Side-chain edits in a minibinder against an acyl carrier protein

The target was an acyl carrier protein from Actinomycetes.

Target sequence: MITVETVCTLIAKKLGKKAADLTLDADTAFDSVGLSSLQIADIVYTIEDDAEVELDPSQAASVKTVGDLVNLIETTRAAGATT

Starting binder sequence: SPEELLEKSTKEIESIVSDIISSVKKFVKDKEKAERLIKFLKDLQSIFEAEVNDMDVVKEMAQTLISFAERHLSKVAPKEAKKVKRRLEKILAL

Modelled complex:
Amino acid sequence: MITVETVCTLIAKKLGKKAADLTLDADTAFDSVGLSSLQIADIVYTIEDDAEVELDPSQAASVKTVGDLVNLIETTRAAGATT
Amino acid sequence: SPEELLEKSTKEIESIVSDIISSVKKFVKDKEKAERLIKFLKDLQSIFEAEVNDMDVVKEMAQTLISFAERHLSKVAPKEAKKVKRRLEKILAL
Repeated sequence: MITVETVCTLIAKKLGKKAADLTLDADTAFDSVGLSSLQIADIVYTIEDDAEVELDPSQAASVKTVGDLVNLIETTRAAGATT
Repeated sequence: SPEELLEKSTKEIESIVSDIISSVKKFVKDKEKAERLIKFLKDLQSIFEAEVNDMDVVKEMAQTLISFAERHLSKVAPKEAKKVKRRLEKILAL
């Protein structure tokens, strides 16, 4: 199950000690916390792989915050499970 | 020189990505999963090539590729995973 905490833990892992000065929550924008494009791509792919979903590129492009990613993963998983 | 180190390290990363792609093709039997992994590696390479300007970016890419090998090759191709990780760790030591 992918939660806000799951994503924030990955962000904190990538940031290392820099994370100690940040409050990470659902409103955190990936590009506002000092993550590089490589780090963001790795986090998103890791979450997709762990959740066993494939986000469509147009949906992925709309993801700005931790909450956006969690909502998109859950919506994608629920759609597969419901239908 | 710093410029020569950056150029050599960048080419080594590109060579390692090519080798990882070849290993995924050879050892990951689920073809849909293999295609997703290869697409991801090519996307990472494109980002890397667009953004590399110093050794910090090279080392960040090296760390990303180590994590990739651990997640996706260590079970299906443990010898190939060890080989690419050794090459990547040498880059991290620079």

All structures and outcomes were computed, so each verdict reflects a prediction and not a laboratory measurement.

1. The first variant changed Phe40 to Tyr in helix 2 of the binder, where the phenyl ring lay against target Asp42 and Tyr45. The edit was predicted to be harmless but no improvement, and the starting sequence remained the working design. Tyr40 kept the contact with Tyr45 and hydrogen-bonded to Asp42, while binder Arg36 and His72 gained polar contacts with target Asp49 and Tyr45, respectively. The new bonds may only have repaid the cost of taking polar groups out of water.

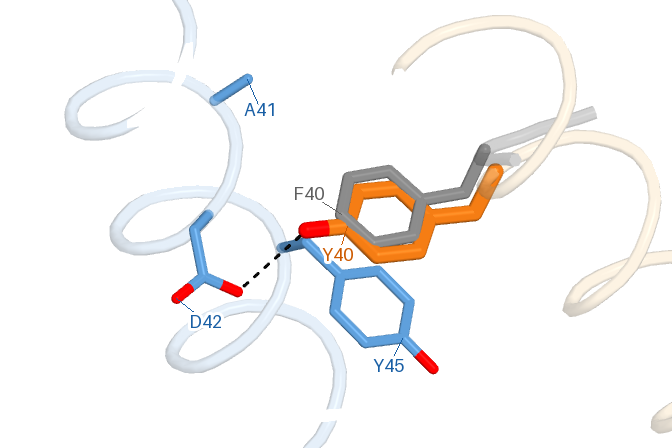
Binder Phe40 to Tyr beside target Ala41, Asp42 and Tyr45, with the old side chain in gray, the new one in orange and target residues in blue. Here and below, any dashes link polar atoms that lie close in one sampled model; the text goes by what most predictions agree on, which may be fewer bonds.

2. Binder Arg71, in helix 3, donated a hydrogen bond to target Thr46 and was changed to Trp. The predicted effect was strongly negative, and the edit was dropped. The binder could no longer be placed reliably on the target, so its contacts could not be read. A rigid indole was plausibly a poor substitute for a flexible cation beside this polar, acidic surface.

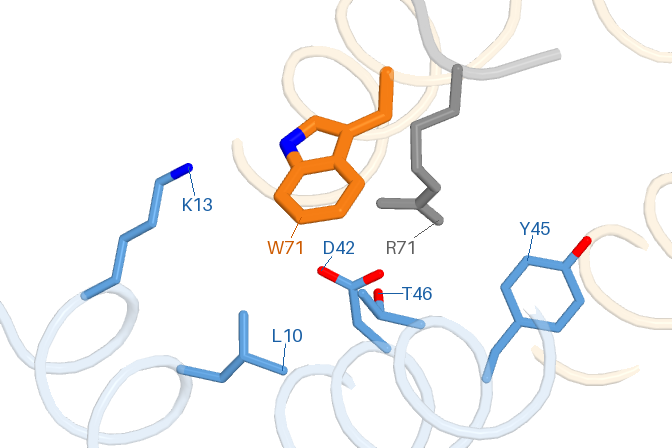
Binder Arg71 to Trp, with target Leu10, Lys13, Asp42, Tyr45 and Thr46.

3. The edit Leu37 to Met altered a helix 2 residue of the binder that rested on target Tyr45. Predicted affinity rose, and this variant became the working design. Met37 itself only grazed Tyr45, but binder Phe68 now packed against that ring and binder His72 formed a hydrogen bond with it. The unbranched, nonpolar methionine may have given these neighbours room to settle around the tyrosine.

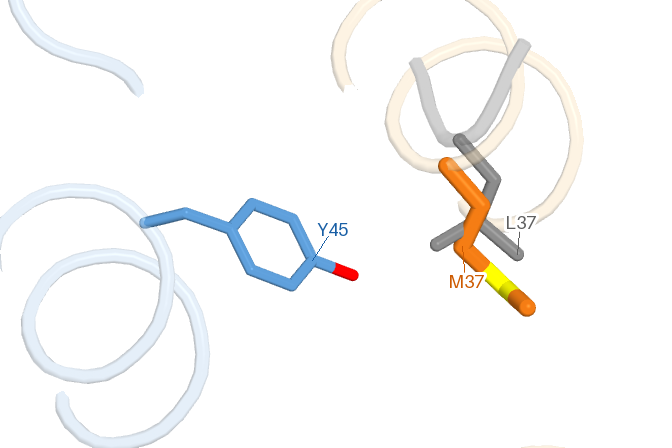
Binder Leu37 to Met, shown with target Tyr45.

4. In helix 3, binder Phe68, which lay against target Tyr45, was changed to Trp. The result was a poorer predicted binder and was set aside. Trp68 still met Tyr45, and binder Leu44 and Arg71 gained packing with target Leu38 and Thr46, respectively. However, binder Lys33 and Arg71 lost their salt bridges to target Asp49, and binder Arg36 left target Glu54, suggesting that the larger ring shifted the interface.

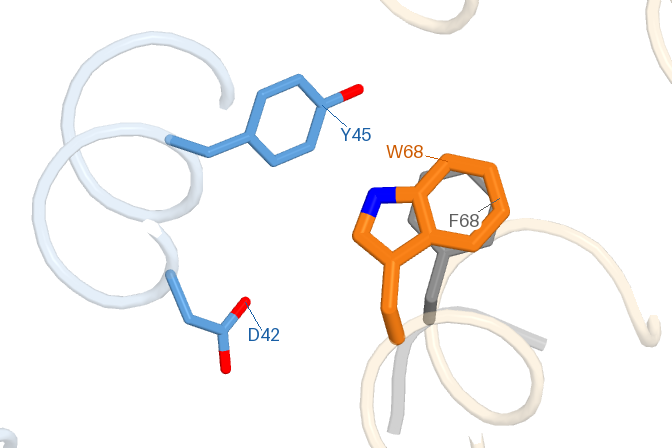
Binder Phe68 to Trp, near target Asp42 and Tyr45.

5. Binder Gln45, a helix 2 residue with no consistent target contact, was changed to Leu. Predicted affinity was essentially unchanged, and the working design kept its glutamine. The leucine also made no lasting contact, which probably explains the neutral result, although neighbouring binder Leu44 came to rest on target Leu38.

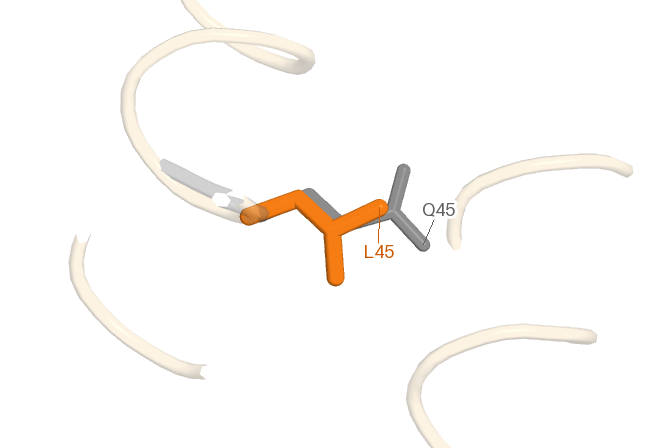
Binder Gln45 to Leu, with no target residue near enough to be drawn.

6. Changing Met37 to Glu put a charge where the binder had lightly touched target Tyr45. This was predicted to be harmful, so methionine stayed. Glu37 made similarly faint contact, but Tyr45 lost both the packing from binder Phe68 and the hydrogen bond from binder His72. A carboxylate, which is costly to shield from water, probably unsettled this aromatic cluster.

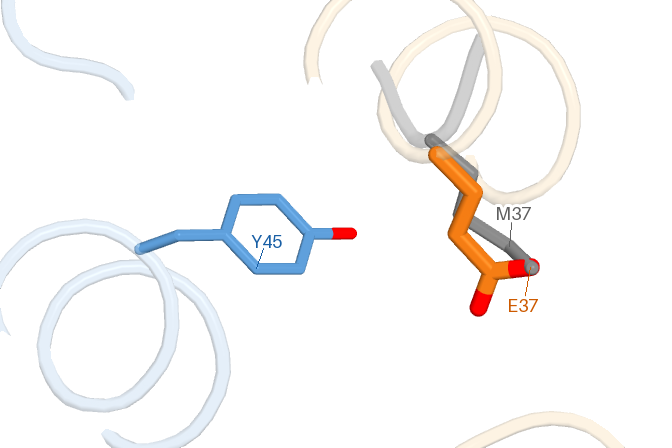
Binder Met37 to Glu, beside target Tyr45.

7. Binder Lys33, in helix 2, formed a salt bridge with target Asp49 and was changed to Arg. Predicted affinity fell, and the edit was not carried forward. Arg33 made the same salt bridge, so the contacts did not explain the loss. Preserving a charge and its partner was no guarantee of an equivalent design.

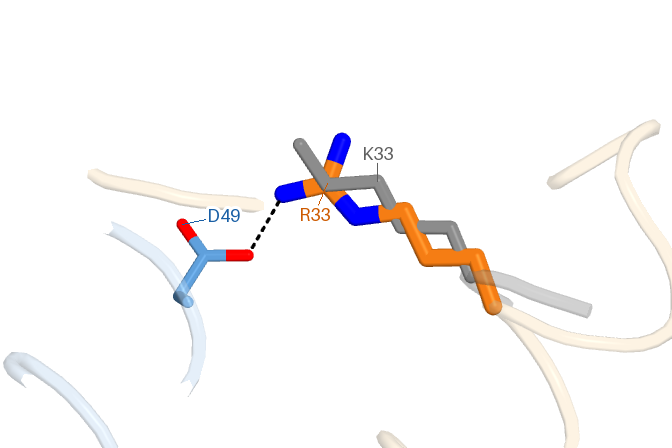
Binder Lys33 to Arg, with target Asp49.

8. The edit Asp43 to Lys reversed a charge in binder helix 2, at a position without a regular partner on the target. The predicted effect was positive, and Lys43 joined Met37 in the working design. The lysine only brushed target Ala41, but binder Lys39, one turn away, gained a salt bridge with target Glu54. Exchanging an acid for a base likely suited a target face rich in carboxylates.

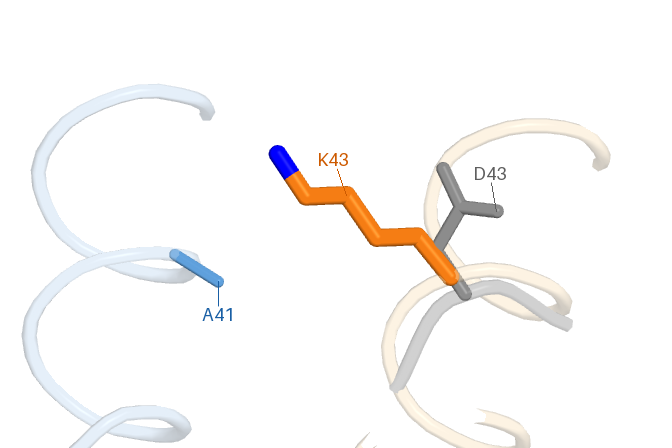
Binder Asp43 to Lys, near target Ala41.

9. Two edits were made together in binder helix 3, Val57 to Ile and Glu60 to Phe. Val57 had skimmed target Leu38, while Glu60 had hydrogen-bonded to target Ser36 and lain against Leu38 and Gln39. The pair was predicted to be harmful and was discarded. Ile57 remained marginal, and Phe60 leaned on Ser36 without any of the glutamate's former interactions. The ring may have fitted poorly, but the two effects could not be separated.

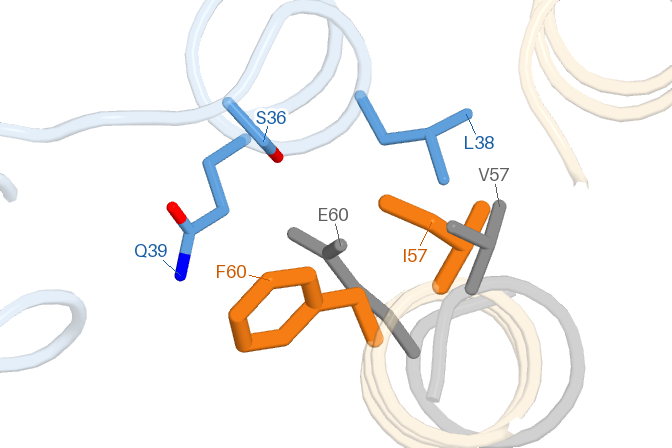
Binder Val57 to Ile and Glu60 to Phe, with target Ser36, Leu38 and Gln39.

10. This variant combined Lys33 to Arg with Glu51 to Arg in binder helix 2. In the working design, Lys33 now only just reached target Asp49, and Glu51 accepted a hydrogen bond from target Ser37. Predicted affinity fell sharply, and neither edit was kept. Arg33 formed a salt bridge with Asp49, but Arg51 merely skirted target Ser36, Ser37 and Leu38. Binder Glu60 lost its packing with target Gln39, binder Arg71 its bridge to Asp49, and binder His72 its hydrogen bond to target Tyr45. Since Arg33 alone had cost less in an earlier background, losing the Ser37 bond probably added to the damage.

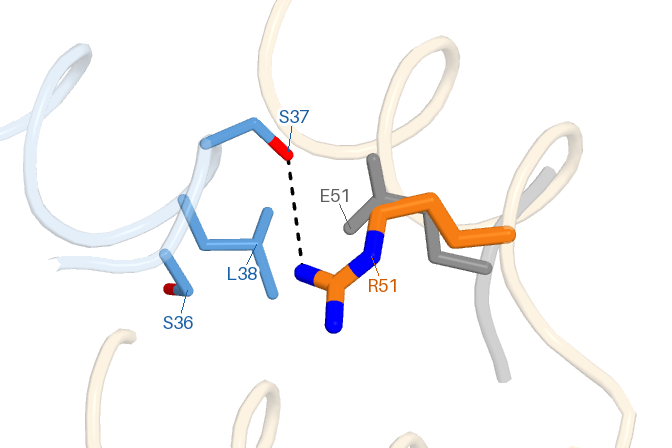
Binder Glu51 to Arg, beside target Ser36, Ser37 and Leu38.

11. The edits Val57 to Trp and Met61 to Phe placed aromatic rings in binder helix 3, where the valine had grazed target Leu38 and the methionine had packed against it. This was a far poorer predicted binder, and the working design stood. Both rings contacted Leu38, but binder Glu60 lost its contact with target Gln39. The added bulk may have wedged this end of the interface apart, though neither edit could be blamed individually.

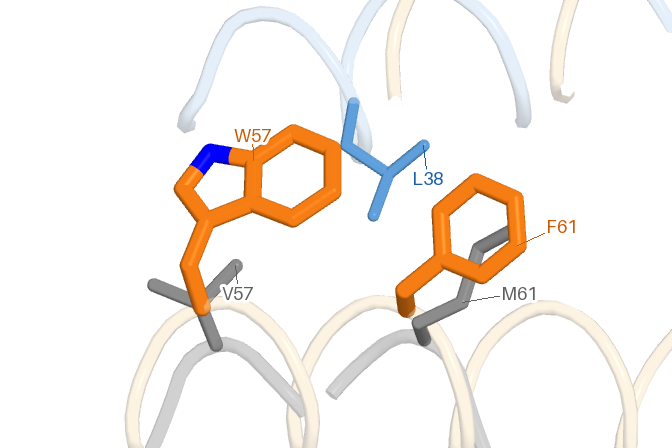
Binder Val57 to Trp and Met61 to Phe, with target Leu38.

12. Binder His72, in helix 3, both packed against and hydrogen-bonded to target Tyr45, and was changed to Glu. The predicted effect was negative, so histidine was retained. Glu72 preserved both interactions but brought its charge close to target Asp49. Binder Arg71 also traded its salt bridges with target Asp49 and Asp50 for one with Asp42. Repulsion between the carboxylates was a likely cause.

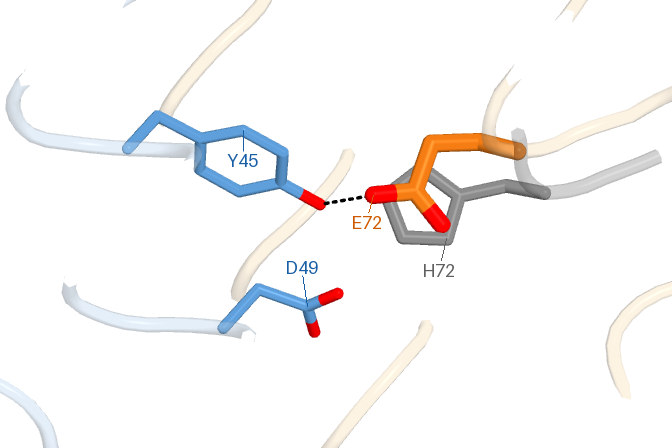
Binder His72 to Glu, near target Tyr45 and Asp49.

13. Arg36 to Met in binder helix 2 was paired with Glu60 to Thr in helix 3. Arg36 had rested against target Glu54, while Glu60 had bonded to target Ser36 and packed with Leu38 and Gln39. The combination was predicted to be helpful, and both edits entered the working design. Met36 lay against target Tyr45 and Glu48, and Thr60 kept the packing with Leu38 and Gln39 without the Ser36 bond. Extra nonpolar cover for Tyr45 and a compact fit at position 60 may each have contributed, but neither was tested alone.

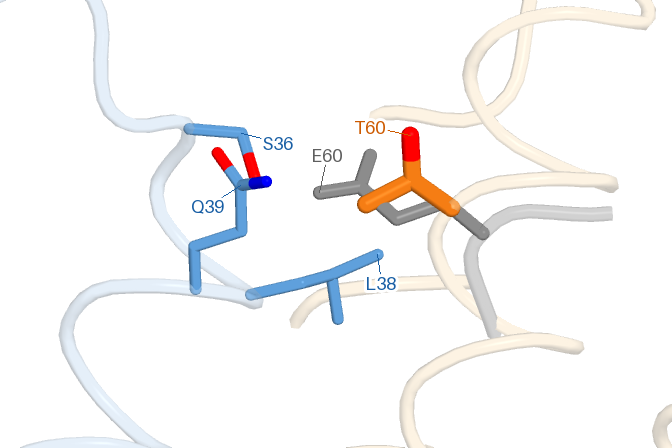
Binder Glu60 to Thr, with target Ser36, Leu38 and Gln39.

14. Binder Arg71, by now in only glancing contact with target Thr46 and Asp49, was changed to Ser. Predicted affinity dropped steeply, and the arginine was kept. Ser71 had no persistent contact with the target, and binder His72 lost its hydrogen bond to target Tyr45. A long, positive side chain near the acidic surface apparently mattered more than its light contacts suggested.

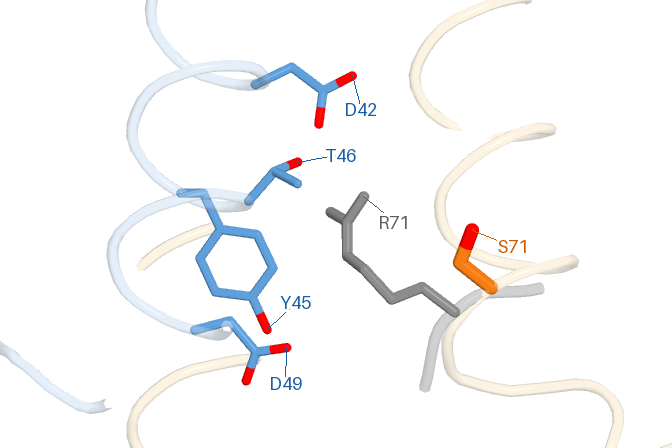
Binder Arg71 to Ser, shown with target Asp42, Tyr45, Thr46 and Asp49.

15. In binder helix 2, Leu44 to Phe was combined with Ile47 to Leu. Leu44 had lightly touched target Leu38 and Ala41, and Ile47 had sat against target Ser37 and Leu38. The edits were predicted to be very harmful and were rejected. No dependable bound arrangement emerged, leaving the new contacts unknown. Both edits preserved hydrophobicity, so a mismatch of shape at one or both positions was a plausible cause.

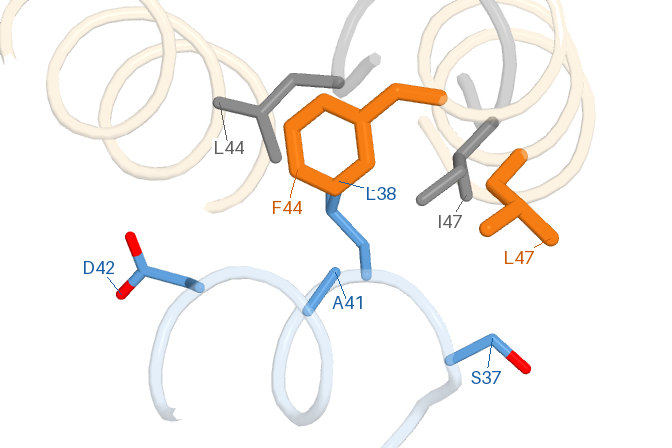
Binder Leu44 to Phe and Ile47 to Leu, with target Ser37, Leu38, Ala41 and Asp42.

16. The edit Phe27 to Ser removed a ring from binder helix 1, where it had made no sustained target contact. The predicted effect was neutral, and the working design was left as it was. Ser27 likewise stayed clear of the target, so the position probably contributed little to the interface.

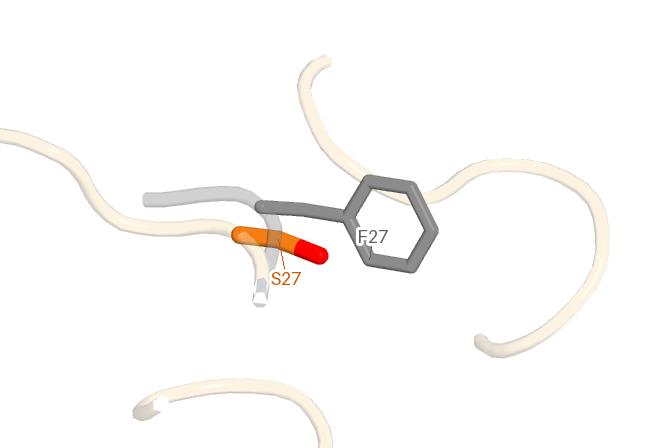
Binder Phe27 to Ser, with no target residue close enough to appear.

17. Binder Met37, at the fringe of target Tyr45, was changed to Val. The variant was a much poorer predicted binder and was not adopted. Val37 touched Tyr45 just as lightly, so the contacts offered no explanation. Valine is short, branched at the beta carbon and less suited to helices, and it may have supported the surrounding binder side chains less well.

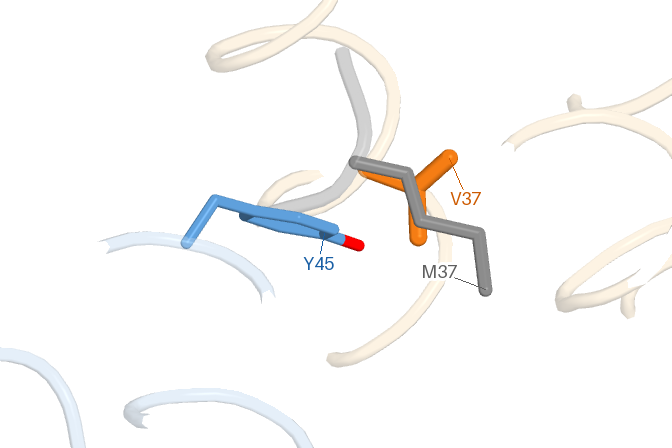
Binder Met37 to Val, next to target Tyr45.

18. Met37 to Tyr and Val57 to Trp enlarged binder residues that had brushed target Tyr45 and Leu38, respectively. Predicted affinity fell by a large margin, and both edits were dropped. Tyr37 remained peripheral to Tyr45, Trp57 pressed against Leu38, and binder Phe40 lost its packing with target Ala41. Crowding was a possible reason. Trp57 had also appeared in variant 11, which cast suspicion on it without isolating its effect.

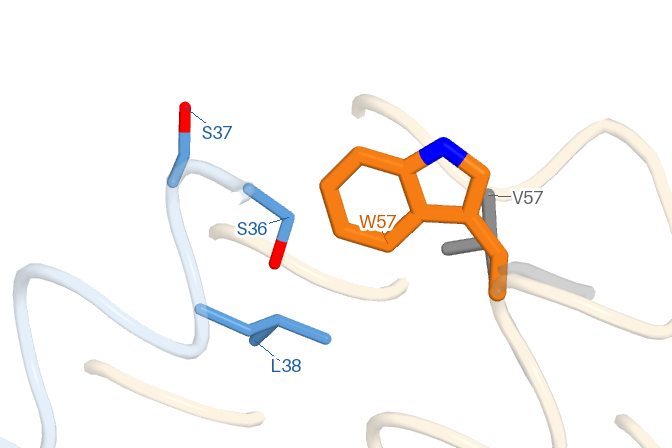
Binder Val57 to Trp, near target Ser36, Ser37 and Leu38.

The best design overall was variant 13, which carried Arg36 to Met, Leu37 to Met, Asp43 to Lys and Glu60 to Thr. It was a far better predicted binder than the starting design, and its interface was modelled with confidence.

Final binder sequence: SPEELLEKSTKEIESIVSDIISSVKKFVKDKEKAEMMIKFLKKLQSIFEAEVNDMDVVKTMAQTLISFAERHLSKVAPKEAKKVKRRLEKILAL

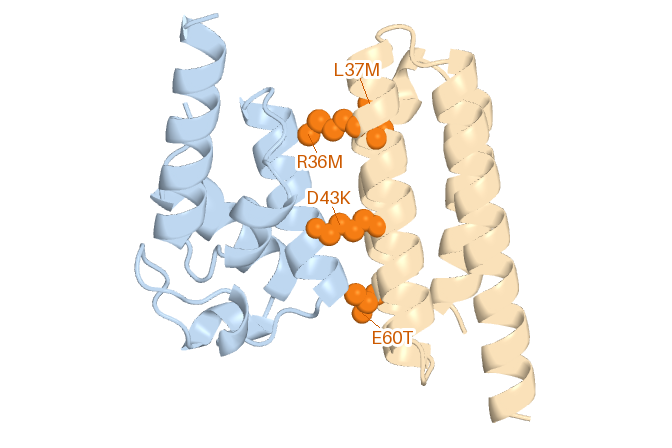
The whole final complex, with the target in pale blue, the binder in pale orange and the side chains that differ from the start as orange spheres.

The predictions favored a binder whose helices 2 and 3 gathered around two target side chains, Tyr45 and Leu38. Tyr45 was best served by nonpolar and aromatic partners, namely binder Met36, Phe40 and Phe68, together with a hydrogen bond from His72. Flexible methionine was the best residue tried at binder position 37, despite its slight direct contact. Target Leu38 was met by moderately sized side chains at binder Ile47, Thr60 and Met61. Nearby, binder Glu51 accepted a hydrogen bond from target Ser37, and binder Thr64 rested on target Asp42.

Along the target's acidic surface, the predictions favored long, positive side chains: lysine at binder positions 33 and 43, Lys39 paired with target Glu54, and arginine at position 71. They disfavored acids at binder positions 37, 43 and 72, valine at 37, tryptophan at 68, and either tryptophan or serine at 71. Variants that reversed the charge of binder Glu51, or added aromatic bulk near target Leu38 at binder positions 44, 57, 60 or 61, also fared poorly, although that evidence came entirely from paired edits.